The target, a DUF2383 domain-containing protein from Gammaproteobacteria: MSETMENIVEKLNDLIEMDYDAISAYQAAIERLENPEYRDQLNVFMQDHENHIAVLSQIVCQEGGAPPEKGDLKKILTNGGVHIAQLAGDDGILKAMQLNEVMTNNLYEENVEEAFPEPVNSILQDHLADERRHKEWLETTLHHLHEPH

The starting binder, a nanobody (VHH): EVQLVESGGGLVQPGGSLRLSCAASRFTVSDAKMYWVRQAPGKGLEWVSEIGHITGITKYPDSVKGRFTISRDNAKNTLYLQMNSLRPEDTAVYYCAANRIIYTGGELTPVDYRGQGTLVTVSS

Predicted structure:
Amino acid sequence: MSETMENIVEKLNDLIEMDYDAISAYQAAIERLENPEYRDQLNVFMQDHENHIAVLSQIVCQEGGAPPEKGDLKKILTNGGVHIAQLAGDDGILKAMQLNEVMTNNLYEENVEEAFPEPVNSILQDHLADERRHKEWLETTLHHLHEPH
Amino acid sequence: EVQLVESGGGLVQPGGSLRLSCAASRFTVSDAKMYWVRQAPGKGLEWVSEIGHITGITKYPDSVKGRFTISRDNAKNTLYLQMNSLRPEDTAVYYCAANRIIYTGGELTPVDYRGQGTLVTVSS
Repeated sequence: MSETMENIVEKLNDLIEMDYDAISAYQAAIERLENPEYRDQLNVFMQDHENHIAVLSQIVCQEGGAPPEKGDLKKILTNGGVHIAQLAGDDGILKAMQLNEVMTNNLYEENVEEAFPEPVNSILQDHLADERRHKEWLETTLHHLHEPH
Repeated sequence: EVQLVESGGGLVQPGGSLRLSCAASRFTVSDAKMYWVRQAPGKGLEWVSEIGHITGITKYPDSVKGRFTISRDNAKNTLYLQMNSLRPEDTAVYYCAANRIIYTGGELTPVDYRGQGTLVTVSS
């Protein structure tokens, strides 16, 4: 049995914790954003993270593990994440969300590269595609906010 | 269609041993969580062992822990249950079973398979 197979539960639990942390950041951003269109879009993205947790947790249980029930804020701070509550203005809030999505994207990319057996590999590729859509929307929206009229 | 076919049951004295086999066709035993359940006369189904899909982690209830061992041979596409120190209360029809997880359209769908069973009788 490969070392990757023995570690799959630990790696999926790390992703679940990160998805919980993402939900916390999205919730804080939604509560502080003034633009209702931004709030609506971030709420859609937050639902994607909720689905990621539900799907990954089922796999962890199938493999005999115990999925986490909350995130790990210490990992966010150690990896340079940004607390939403410290920011003002929609521009700053969206910038923080963009930076946090880079962290999420990187962790999913690392796990896709592990090439876990199906259906896990397909699940992770779908979740990475979600993260890429989140990142692209944030980048485009921030670009438009900073463009001269 | 998927088939799971159990064999190796029979009559054995208390304290004896048996090895049950489960041959799979149109289904790969390493693609699912595999498990054994049993049904004693007049009783419901009782889970007696499982082996994880990817991790291969094995689990047992207290009633059989230390006496039963689940394993699989991927080359033969066969699941095994080694039963040692058998007791009269182990008398049952033993079923090989699988729980496969299908991922389609962003959702997980469990699919369950079960064999026809093999009788184990533990008696003097």

The site is mostly helical. It takes in the target's N-terminal Met1, Met5 and Ile8, a stretch from Val55 to Gly64, and another from Pro117 to Asp130. Numbering is sequential along each chain, with no antibody scheme applied. All structures and binding effects described here are computed, not measured. Each trial modifies the incumbent, meaning the best design so far.

The first trial changes Tyr103 to Leu in CDR3, and the predicted effect is strongly negative. The tyrosine lies against the target's Pro119, Ser122, Ile123 and Asp126 and hydrogen bonds to Asp126. With leucine, the binder cannot be placed reliably, probably because a smaller aliphatic side chain supplies neither the broad ring nor the hydroxyl. Tyr103 stays.

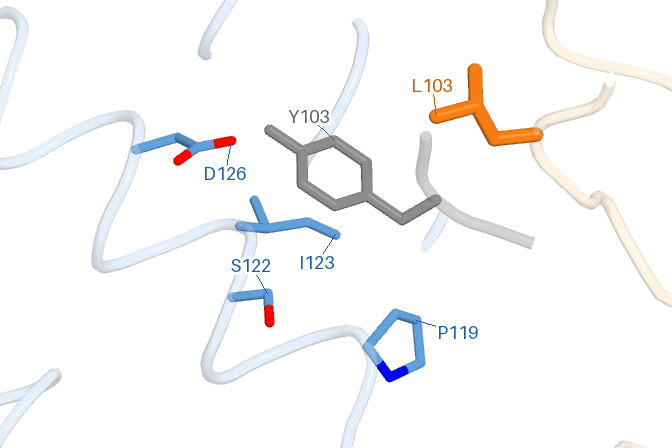
Tyr103 to Leu laid onto the earlier pose, with the old side chain gray, the new one orange, and target Pro119, Ser122, Ile123 and Asp126 blue. Throughout, dashed lines are the polar contacts of just the one model drawn; the description keeps to bonds found in a majority of the models.

Changing Gly106 to Arg, also in CDR3, gives a design that outperforms the incumbent in silico. Glycine has no consistent contact, whereas arginine rests against target Asp126, hydrogen bonds to its backbone and forms a salt bridge with Asp130. A long, positively charged side chain appears to suit this acidic patch. This design becomes the incumbent.

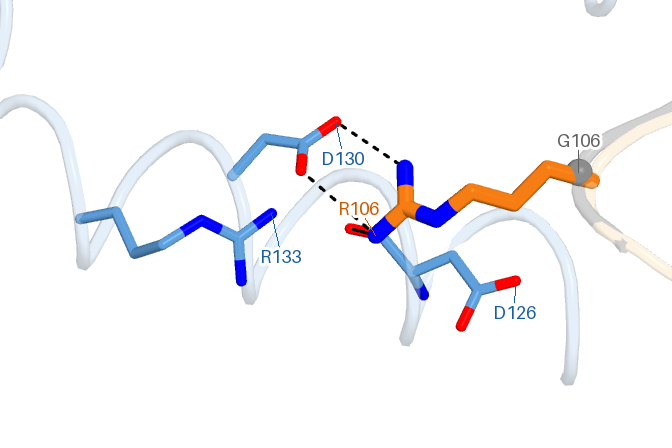
Gly106 to Arg, with target Asp126, Asp130 and Arg133.

In CDR2, Lys59 to Glu has an essentially neutral predicted effect. Lysine touches target Gly64 and hydrogen bonds to its backbone, while glutamate finds no lasting partner. The lysine contact seems to be worth little, but with nothing gained, Lys59 remains.

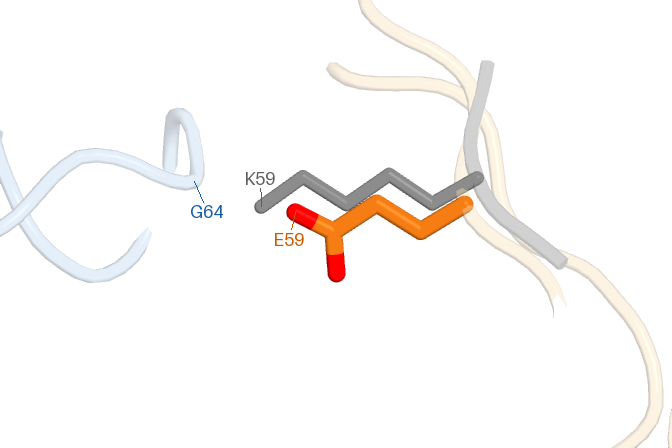
Lys59 to Glu, with target Gly64.

For His53 to Ala in CDR2, the predicted effect is positive. In the incumbent, histidine only grazes the target's Glu63, Glu118 and Pro119. With alanine, the binder's backbone hydrogen bonds to Glu63, as it does in the starting design. Removing a bulky, loosely engaged side chain may let the loop settle, and Ala53 is carried forward.

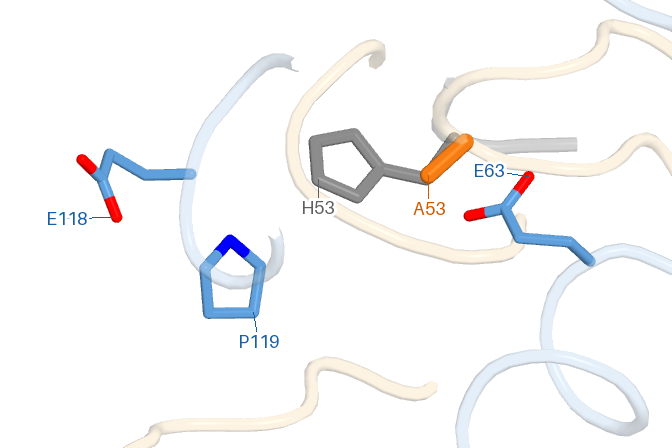
His53 to Ala, with target Glu63, Glu118 and Pro119.

The next trial combines Lys33 to Phe in CDR1, Gly52 to Gln in CDR2, and Tyr103 to Leu and Leu108 to Ile in CDR3. It underperforms heavily in silico. In the incumbent, Lys33 meets target Gln62, Gly52 brushes Gln62 and Glu63, Tyr103 covers the patch around Ile123, and Leu108 sits on Val55, Gln58 and Ile59. The variant yields no trustworthy complex and is dropped. Losing Tyr103 could explain that alone, so the other changes cannot be judged.

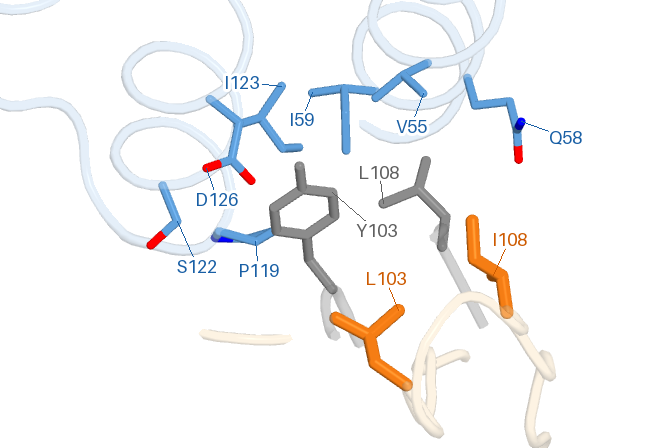
Tyr103 to Leu and Leu108 to Ile laid onto the earlier pose, with target residues including Val55, Ile59, Ile123 and Asp126.

Gly52 to His performs about level with the incumbent in silico. Where glycine hardly reaches the target, histidine lies against Glu63 and Gly64 and hydrogen bonds to the backbones of Gln62 and Gly64. However, binder Lys33 loses its contact with Gln62, Ala53 its backbone bond to Glu63, and Thr55 its packing against Glu63. The gains and losses plausibly cancel, and the change is not kept.

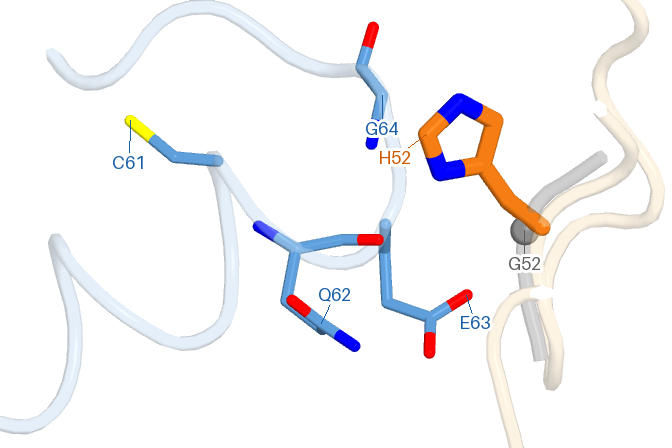
Gly52 to His, with target Cys61, Gln62, Glu63 and Gly64.

With Ile54 to Tyr in CDR2, the predicted effect is negative. Isoleucine contacts target Ile8, Glu63 and Pro117, and its backbone bonds to Glu63. Tyrosine keeps all this, adds Met5 and Val120, and hydrogen bonds to the backbone of Glu118, while binder Lys59 loses its bond to Gly64. These contacts do not readily explain the decline. Ile54 stays.

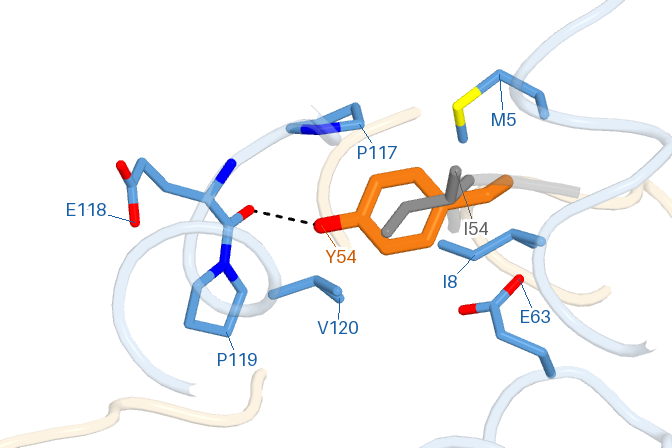
Ile54 to Tyr, with target residues including Met5, Ile8, Glu63, Pro117, Glu118 and Val120.

Changing Leu108 to Asp makes the design underperform by a wide margin in silico. Leucine nestles against the target's Val55, Gln58 and Ile59, and with aspartate no dependable binding mode emerges. The likely reason is that a carboxylate would have to shed water against a largely nonpolar surface with little in return. Leu108 is retained.

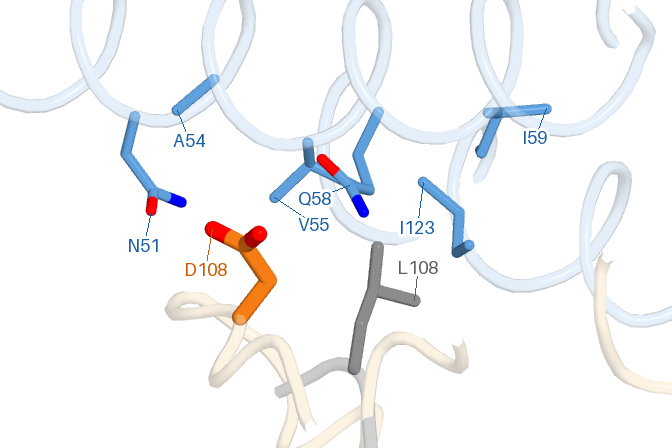
Leu108 to Asp, with target residues including Val55, Gln58 and Ile59.

Another trial combines Gly52 to Ala with the CDR3 changes Glu107 to Ile, Pro110 to Leu and Val111 to Pro, and the predicted effect is positive. Ala52 turns glycine's faint touch into packing against target Glu63, and Leu110 reaches Gln58 and Gln62, which proline does not. Positions 107 and 111 have no stable contact before or after. Elsewhere in the binder, Ile101 gains contact with Pro119, Arg106 adds a salt bridge to Asp126, and Ile54 loses Ile8. No single change can take the credit, and all four pass into the new incumbent.

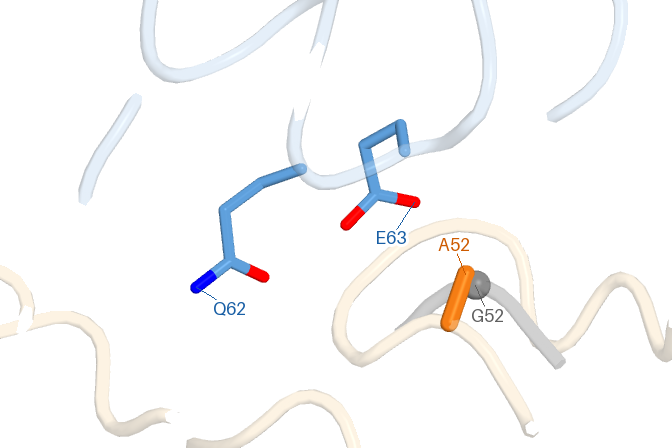
Gly52 to Ala, with target Gln62 and Glu63.

Tried on this background, Tyr103 to Leu has a large negative predicted effect. The tyrosine's packing and its bond to target Asp126 again give way to a complex that cannot be modelled with confidence. The gains elsewhere apparently do not make Tyr103 dispensable, and it stays.

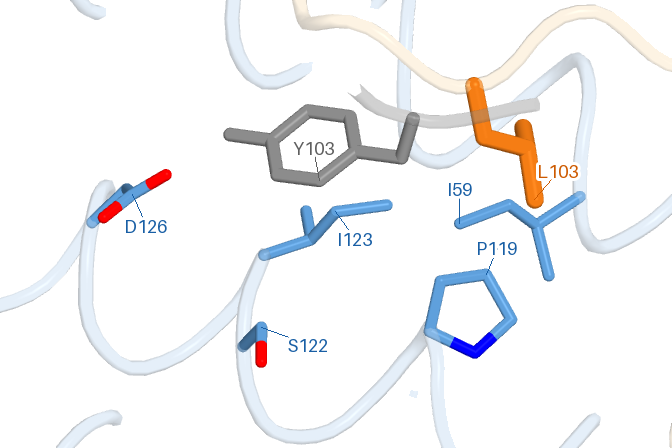
Tyr103 to Leu, with target Ile59, Pro119, Ser122, Ile123 and Asp126.

Asn99 to Lys in CDR3 roughly matches the incumbent in silico. The backbone hydrogen bond to target Gln62 survives, the side chain's bond to it is replaced by packing, and binder Ile54 regains Ile8. This looks like an even trade, and Asn99 remains.

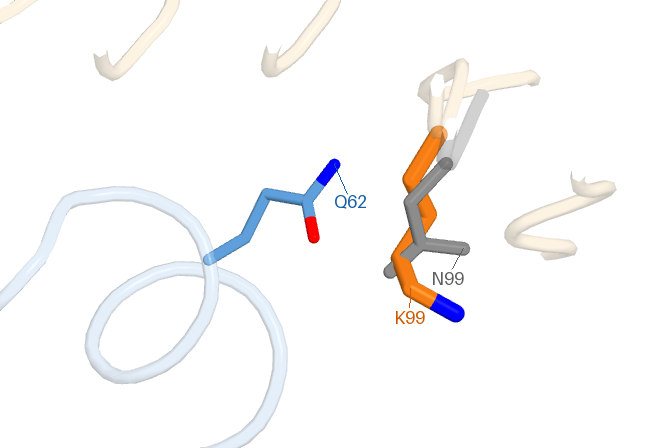
Asn99 to Lys, with target Gln62.

Tyr103 to Asn underperforms severely in silico. Tyrosine spans the target surface from Pro119 to Asp126, whereas the asparagine variant has no convincing bound position and is discarded. Asparagine can donate hydrogen bonds, but it is probably too short and too polar to stand in for the ring.

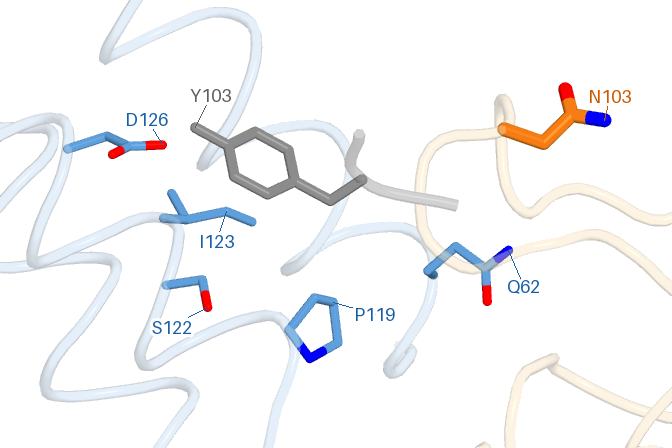
Tyr103 to Asn laid onto the earlier pose, with target Gln62, Pro119, Ser122, Ile123 and Asp126.

When Ala52 to Gly, Ile54 to Leu, Arg106 to Gly and Leu110 to Asn are made together, the predicted effect is strongly negative. Leu54 keeps isoleucine's contacts with target Glu63 and Pro117. Gly106, however, gives up the salt bridges to Asp126 and Asp130 and the bond to Asp126's backbone. Gly52 only skims Glu63, and Asn110 scarcely reaches Gln58 and Gln62. Since arginine helps when introduced alone, its loss probably contributes, though its share is unknown. The incumbent stands.

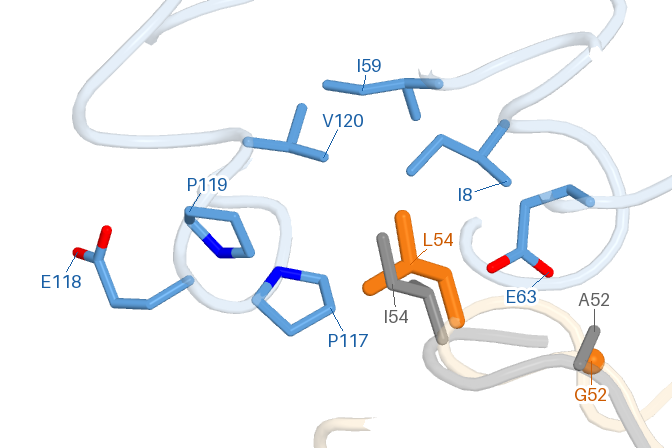
Ile54 to Leu and Ala52 to Gly, with target residues including Ile8, Glu63 and Pro117.

For Ile57 to Thr in CDR2, the predicted effect is negligible. Isoleucine leans on target Met1, while threonine makes only glancing contact with Glu63. Packing against a chain terminus, which is often mobile, may count for little. Ile57 stays.

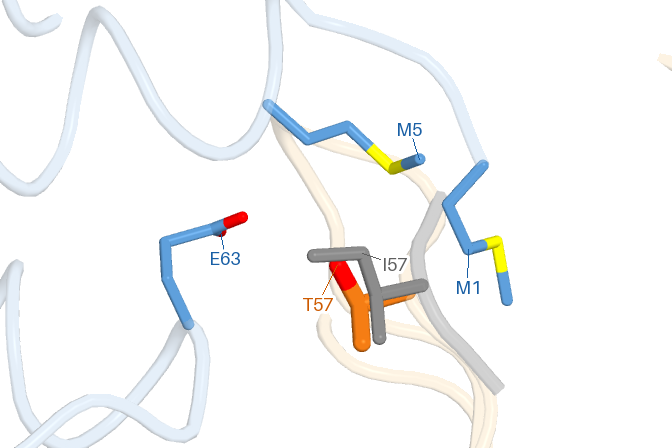
Ile57 to Thr, with target Met1, Met5 and Glu63.

A design carrying Ile54 to Tyr, Lys59 to Tyr, Ile101 to Asp and Leu110 to Ser greatly underperforms in silico. In the incumbent, these positions respectively contact target Glu63 and Pro117, Gly64, Gln62 and Pro119, and Gln58 and Gln62. The variant cannot be positioned reliably and is set aside. Making CDR3 positions 101 and 110 polar may remove useful packing, and Tyr54 is unfavorable alone in an earlier background, but this trial cannot separate the causes.

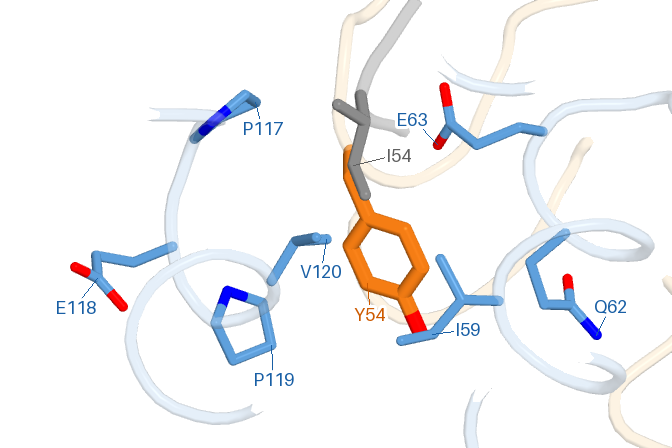
Ile54 to Tyr, with target residues including Gln62, Glu63, Pro117 and Val120.

Ile54 to Phe comes out about even with the incumbent in silico. Phenylalanine preserves the contacts with target Glu63 and Pro117 and adds Ile8, Pro119 and Val120, while binder Asn99 gains packing against Gln62. The extra contact brings no clear benefit, so Ile54 remains. Because a ring is tolerated, tyrosine's penalty may come from its hydroxyl, although the two are tested on different backgrounds.

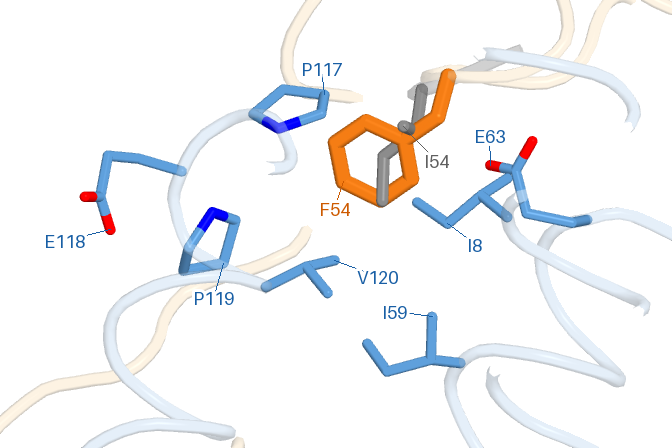
Ile54 to Phe, with target residues including Ile8, Glu63, Pro117, Pro119 and Val120.

The best design overall carries Gly52 to Ala, His53 to Ala, Gly106 to Arg, Glu107 to Ile, Pro110 to Leu and Val111 to Pro. It far outperforms the starting nanobody in silico, and its interface is predicted with confidence.

Its sequence: EVQLVESGGGLVQPGGSLRLSCAASRFTVSDAKMYWVRQAPGKGLEWVSEIAAITGITKYPDSVKGRFTISRDNAKNTLYLQMNSLRPEDTAVYYCAANRIIYTGRILTLPDYRGQGTLVTVSS

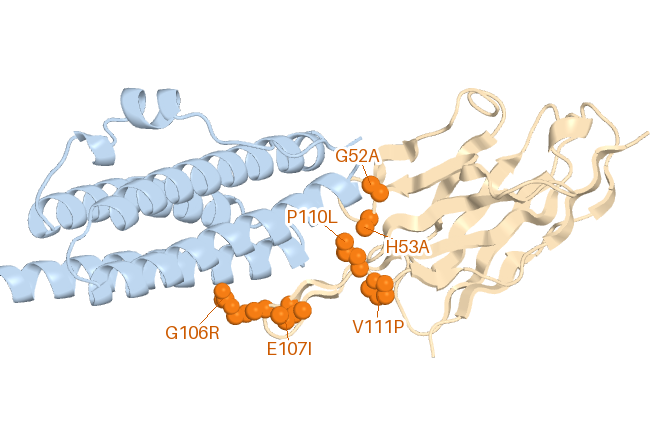
The whole final complex, with the target pale blue, the binder pale orange, and side chains that differ from the start as orange spheres.

Against this target, the predictions favor a CDR3 that pairs hydrophobic packing with a well-placed positive charge. That means tyrosine at binder position 103, covering target Pro119, Ser122 and Ile123 and bonding to Asp126; leucine at 108, against Val55, Gln58 and Ile59; and arginine at 106, facing Asp126 and Asp130. Nonpolar side chains at 101 and 110 also appear useful around target Gln62, though that evidence comes only from combined changes.

In CDR2, the predictions favor letting the backbone of positions 53 to 55 hydrogen bond to target Glu63, with a small alanine at 53, possibly another at 52, and a nonpolar residue such as isoleucine or phenylalanine at 54. Binder positions 57, 59 and 99 each tolerate the single change tried. The changes to avoid are leucine or asparagine at 103, aspartate at 108 and tyrosine at 54. Extra contacts alone are no reason to keep a change, since larger residues at 52 and 54 can touch more of the target without improving predicted binding.